Shaping a minibinder against steroid delta-isomerase

The starting design is an 88-residue minibinder with highly charged ends and a short hydrophobic stretch in the middle. It has no reliable modelled position on its target, steroid delta-isomerase from Actinomycetes.

Target sequence: MPSRDEICSVIESYVKHLSNHEVDQLVSLFAADAVQHEPLGMNTYRGIEEIREFDTECAKVEFSVTRYSPITVFGRYAATQLRIQREGMREFLATDLFEFDDECRIVSLSVVIDIEAHADQAGSR

Starting binder: DDDDDDEERRRLKRELRRYKRKLKRRLRSKKFRKFAALLLYPAGLALQIPEDDDDEESREVRRLLREVMRLKMELNEVERRRRRRRRR

All structures and outcomes here are computed, not measured, and each verdict comes from comparing predicted interfaces. Each round makes swaps in the parent, the best binder so far.

1. What comes of F35Y, in a binder loop, and L47F, in helix 2? Neither old residue has a definite partner, since the parent has no settled pose.

Prediction: The calculation rates the two designs about equally, and the parent stays. The variant cannot be placed reliably either, so an added hydroxyl and ring at these sites seem insufficient to anchor it.

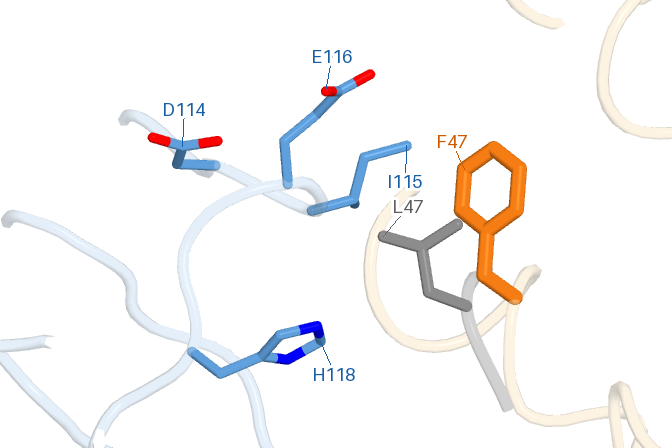
L47F near target Asp114, Ile115, Glu116 and His118, with the old side chain gray, the new one orange and target residues blue. Throughout, dashed lines are the polar contacts of just the one model drawn; the text goes by what most predictions agree on, which may be fewer bonds.

2. How does the binder respond to Y41F in the loop and G44A in helix 2? Again, the old residues have no dependable contacts.

Prediction: The pair is strongly favored and enters the parent. A pose emerges, with Phe41 against target Phe54, Glu57, Cys58 and Val61, and Ala44 against target Phe92. Removing the hydroxyl probably suits this largely nonpolar patch, while alanine may steady the helix, but their contributions cannot be separated.

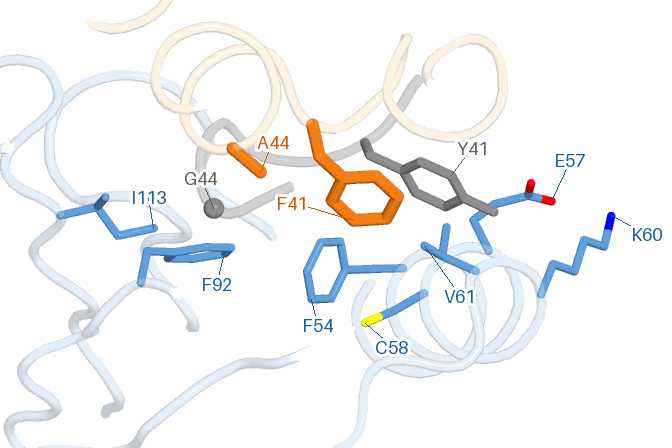
Y41F and G44A with target residues including Phe54, Glu57, Cys58, Val61 and Phe92.

3. What about L40E in the loop and N76T in helix 3? Leu40 rests on target Glu57. Asn76 lies against target Gly41 and Met42, hydrogen bonding to Thr44 and the Gly41 backbone.

Prediction: This variant is disfavored and dropped. Glu40 only grazes target Glu57, perhaps because like charges repel. Thr76 bonds to the target's Met42 backbone but lacks both original hydrogen bonds, which may need asparagine's longer reach.

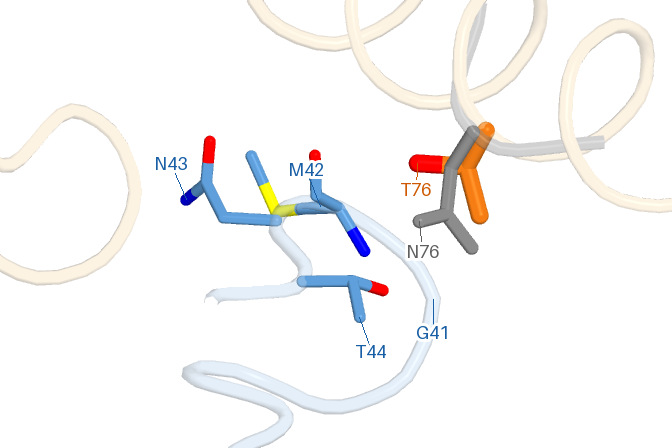
N76T beside target Gly41, Met42, Asn43 and Thr44.

4. What follows from Q48T in helix 2, I49L and P50Q in the next loop, and N76Y? Gln48 contacts target Met89 and Arg90, bonding to the latter's backbone. Ile49 has no steady partner, Pro50 brushes target Arg90, and Asn76 bonds to target Gly41 and Thr44.

Prediction: The calculation strongly disfavors the set, so the parent stands. The pose shifts. Gln50 reaches target His118, but Thr48 hardly meets target Met89, Tyr76 packs without hydrogen bonding, and binder Leu38 and Arg83 lose contacts. The missing bonds plausibly contribute.

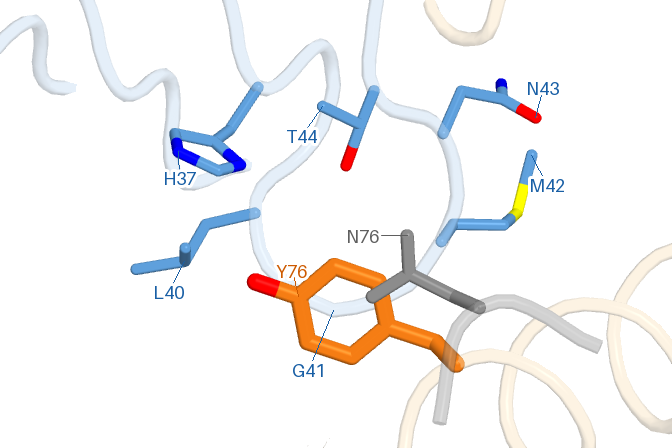
N76Y with target His37 and the stretch from Leu40 to Thr44.

5. How do A46Y in helix 2 and E51P in the following loop fare? Ala46 just reaches target Ile115 and His118, while Glu51 has no lasting contact.

Prediction: Together they are favored, and both carry forward. Tyr46 lies against target Ile115 and His118, and Pro51 also meets His118, although binder Pro42 leaves target Met42. The two rings probably cover a target helix that the old side chains left exposed.

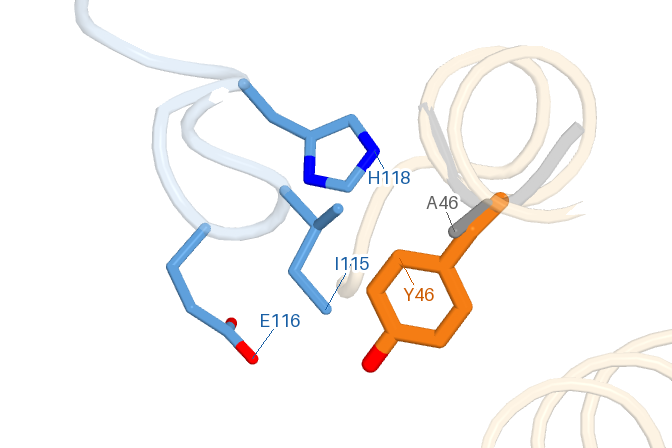
A46Y beside target Ile115, Glu116 and His118.

6. What do M73I and R80E do in helix 3? Met73 leans on target Met42, and Arg80 makes no consistent contact.

Prediction: Little changes, and the parent is kept. Ile73 still meets target Met42, while Glu80 touches target Thr44 and forms a salt bridge with Arg46. The added contacts bring no clear gain, possibly because pairing surface charges only repays the cost of displacing their water.

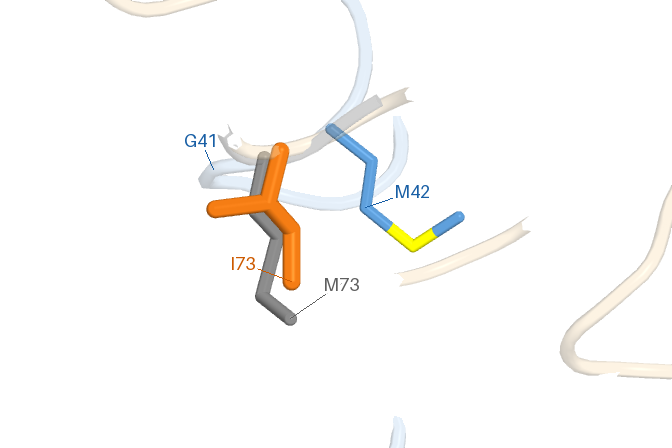
M73I next to target Gly41 and Met42.

7. What happens with Q48L and M73K? Gln48 sits on target Met89 and Arg90, bonding to the Arg90 backbone, and Met73 touches target Met42.

Prediction: Strongly disfavored, the pair is discarded. The binder no longer has a reliable pose. Losing glutamine's polar group or putting a charge beside target Met42 could be responsible, but neither swap is tested alone.

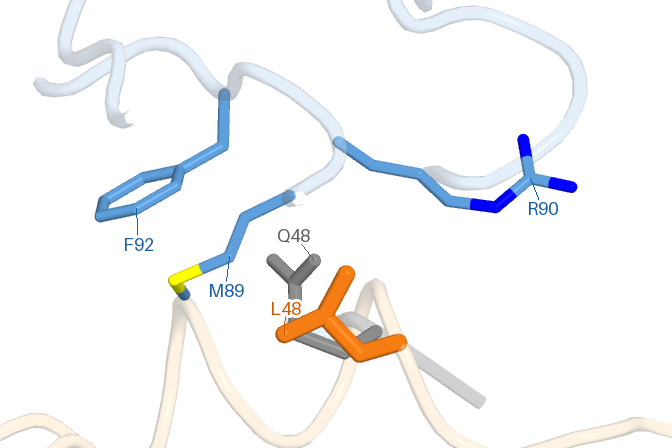
Q48L, laid onto the parent's pose, near target Met89, Arg90 and Phe92.

8. Where do F41W, Y46D, L47S and the helix 3 swap K72F lead? Phe41 occupies the target's Phe54 patch. Tyr46 and Leu47 cover target Ile115 and His118, with Leu47 also on target Phe92. Lys72 touches target Met42 and bonds to Asn43.

Prediction: The combination is heavily disfavored and set aside. In a shifted pose, Trp41 bonds to target Glu38 and reaches Phe63 and Ile113, while Phe72 packs without lysine's bond. Asp46 has no steady partner, and Ser47 bonds to target Arg90 but leaves Phe92 and His118. Stripping nonpolar surface from helix 2 is one likely cost.

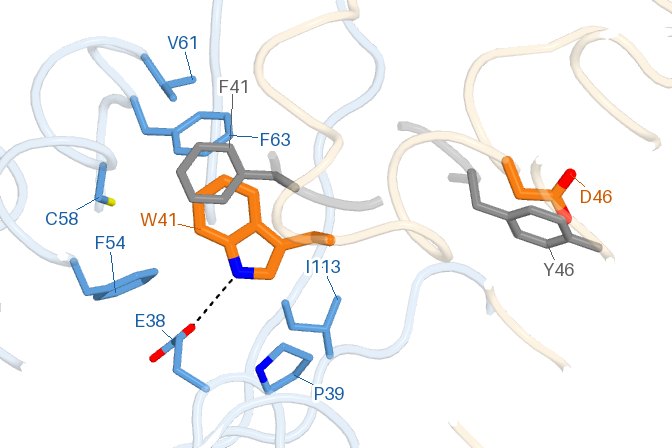
F41W and Y46D with target residues including Glu38, Phe54, Cys58, Phe63 and Ile113.

9. What results from A37P in the loop, L47M and Q48M in helix 2, and R83Y in helix 3? Ala37 skims target Val61 and Arg86. Leu47 meets target Phe92, Ile115 and His118, Gln48 holds target Met89 and Arg90, and Arg83 lies against target Arg46.

Prediction: The calculation favors the set, and all four join the parent. Met47 adds target Ile113, Asp114 and a backbone bond to Arg90. Met48 spans target Arg86, Met89 and Phe92, pairing backbones with Arg90. Tyr83 meets target Arg46 without a like charge, Pro37 stays peripheral, and binder Lys34 gains bonds to target Arg86 and Gly88. Flexible nonpolar packing and reduced repulsion may both help.

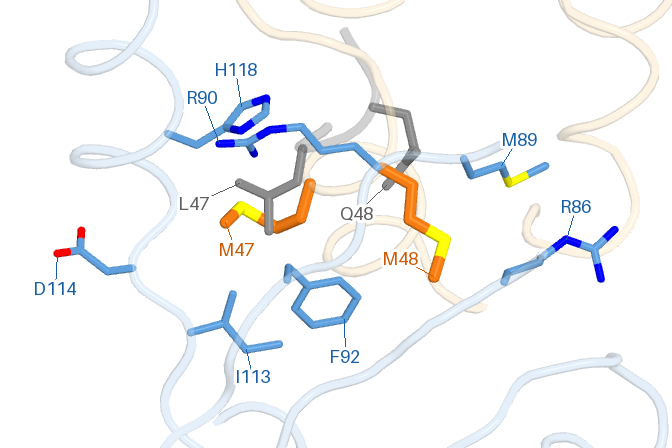
L47M and Q48M among target Arg86, Met89, Arg90, Phe92, Ile113, Asp114 and His118.

10. How does F35Y with M73I compare? Phe35 rests on target Met89, while Met73 now only skirts target Gly41 and Met42.

Prediction: The calculation has no clear preference, so the parent remains. Tyr35 keeps target Met89 and Ile73 settles on target Met42, while binder Lys34 loses its bond to target Arg86. Both swaps have already appeared in neutral rounds, suggesting that these sites accept similar side chains.

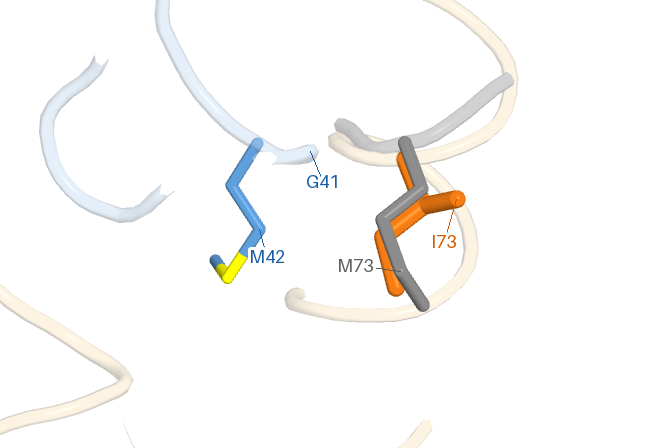
M73I alongside target Gly41 and Met42.

11. What is the effect of M47E and K72W? Met47 nestles among target Phe92, Ile113, Asp114, Ile115 and His118, its backbone bonded to Arg90. Lys72 engages target Met42 and Asn43.

Prediction: These swaps are disfavored by a wide margin and left behind. No dependable pose survives. Burying glutamate among nonpolar groups and beside target Asp114 is a plausible cause, though the bulky tryptophan may also interfere.

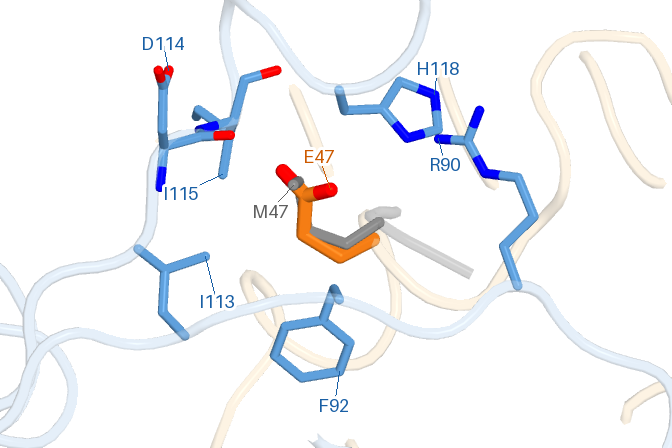
M47E with target Arg90, Phe92, Ile113, Asp114, Ile115 and His118.

12. What if the swaps are F41I and M48W? Phe41 contacts target Phe54, Glu57, Cys58 and Val61, and Met48 lies across target Arg86, Met89 and Phe92.

Prediction: The variant is sharply disfavored, and the parent holds. Ile41 retains only target Phe54 and Cys58. Trp48 adds target Phe63 and Ile84, but binder Lys34 loses its hold on target Arg86, Gly88 and Met89. Isoleucine may underfill its patch while tryptophan disturbs its neighbors.

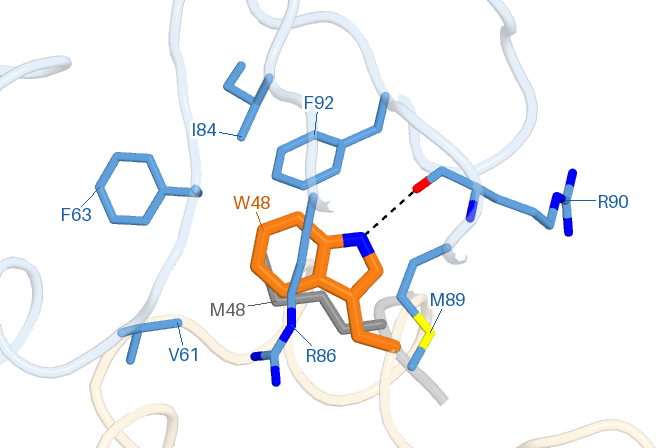
M48W, with the parent laid onto the new pose, near target Phe63, Ile84, Arg86, Met89 and Phe92.

13. How do the loop swap K34E and K72L play out? Lys34 bonds to target Arg86 and Gly88 and touches Met89. Lys72 rests on target Met42 and bonds to Asn43.

Prediction: The calculation disfavors them, and neither is kept. Glu34 forms a salt bridge with target Arg86, and Leu72 contacts target Met42 and Asn43, but the lysines' hydrogen bonds disappear. Binder Phe41 also slips off target Glu57 and Val61. The new charge pair apparently cannot offset these losses.

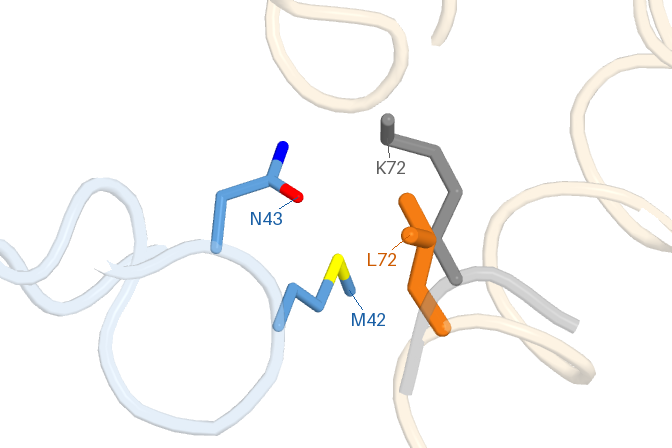
K72L beside target Met42 and Asn43.

14. What do the loop swaps K34L, F35M and I49V bring, along with R66I in helix 3? Lys34 bonds to target Arg86 and Gly88, Phe35 covers target Met89, and Ile49 now has a backbone bond to target His118. Arg66 lacks a regular partner.

Prediction: This group is strongly disfavored, leaving the parent unchanged. Leu34 loses the bond to target Gly88, Met35 and Val49 make only glancing contact, and Ile66 remains unengaged. Several small losses may add up, though they do not clearly explain so large a drop.

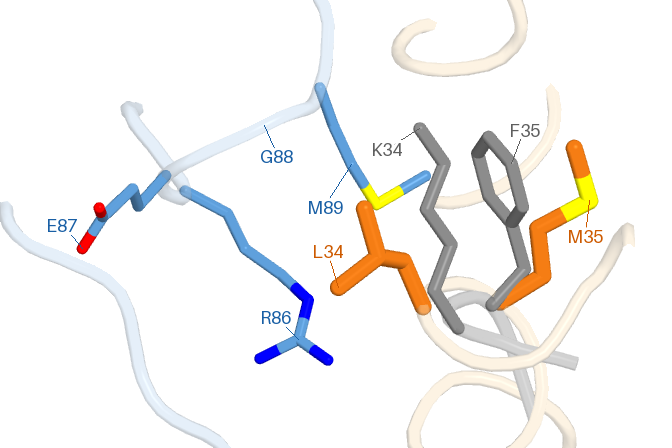
K34L and F35M near target Arg86, Glu87, Gly88 and Met89.

15. What happens when F35P accompanies F41Y, M47L and Y83R, which restore starting residues? Phe35 touches target Met89, Phe41 the target's Phe54 patch, Met47 the target surface around Phe92 and Ile115, and Tyr83 target Arg46.

Prediction: The calculation heavily disfavors this variant, and it is not adopted. The binder cannot be placed with confidence. Tyr41 was also present in the unplaced starting design, which makes its hydroxyl a suspect, but proline could distort the loop and the other swaps may contribute.

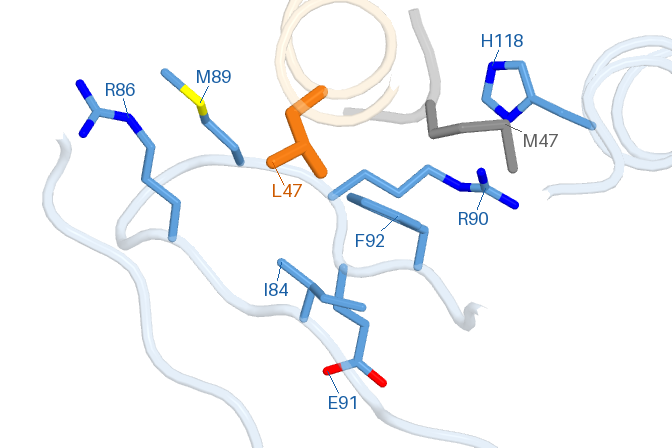
M47L, laid onto the parent's pose, near target Arg86, Met89, Arg90, Phe92 and His118.

16. How does the design take F41D and P51V? Phe41 sits against target Phe54, Glu57, Cys58 and Val61, and Pro51 against target Arg90, His118 and Ala122.

Prediction: The pair is strongly disfavored, and the parent stays. Asp41 keeps only target Phe54 and approaches the negatively charged target Glu38. Val51 keeps only target Arg90, and binder Lys34 loses its hydrogen bonds. Lost packing and charge repulsion probably act together.

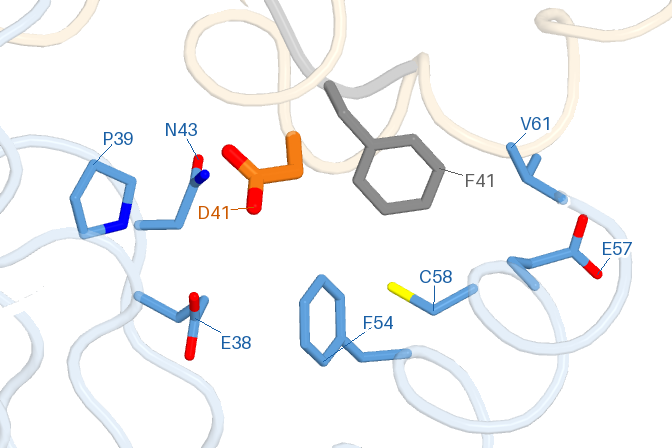
F41D with target residues including Glu38, Phe54, Glu57, Cys58 and Val61.

The best design overall comes from round 9 and carries A37P, Y41F, G44A, A46Y, L47M, Q48M, E51P and R83Y. The calculation strongly favors it over the start and models its interface with confidence.

Final binder: DDDDDDEERRRLKRELRRYKRKLKRRLRSKKFRKFAPLLLFPAALYMMIPPDDDDEESREVRRLLREVMRLKMELNEVERRRYRRRRR

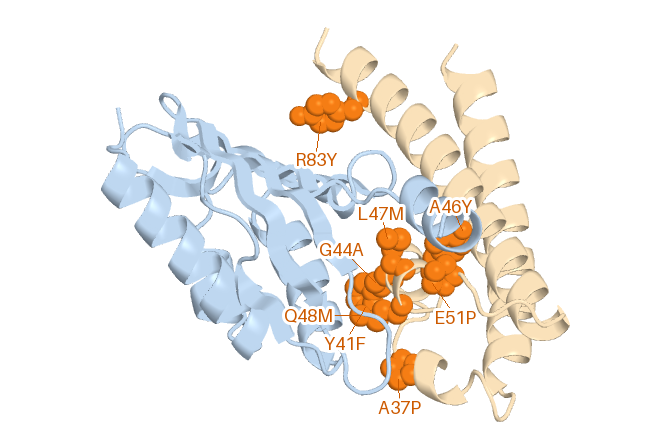
The whole final complex, with the target pale blue, the binder pale orange and side chains that differ from the start as orange spheres.

Against this target, the predictions favor a nonpolar center edged with hydrogen bonds. Binder position 41 does best as phenylalanine on the target's Phe54 patch. In helix 2, they favor a small Ala44, an aromatic Tyr46, and flexible methionines at 47 and 48, together covering target Met89, Phe92, Ile115 and His118. Binder Pro51 extends that cover.

At the edges, they favor keeping binder Lys34, Lys72 and Asn76 for hydrogen bonding, a ring at 35, and an uncharged Tyr83 beside target Arg46. Binder positions 73 and 80 appear more forgiving, accepting isoleucine and glutamate respectively.

Disfavored designs put acidic residues at binder positions 41, 46 or 47, place tryptophan at 41 or 48, or trade edge hydrogen bonds for nonpolar bulk. Added salt bridges bring no evident advantage. Because every round combines swaps, these preferences are firmer as a pattern than for any single residue.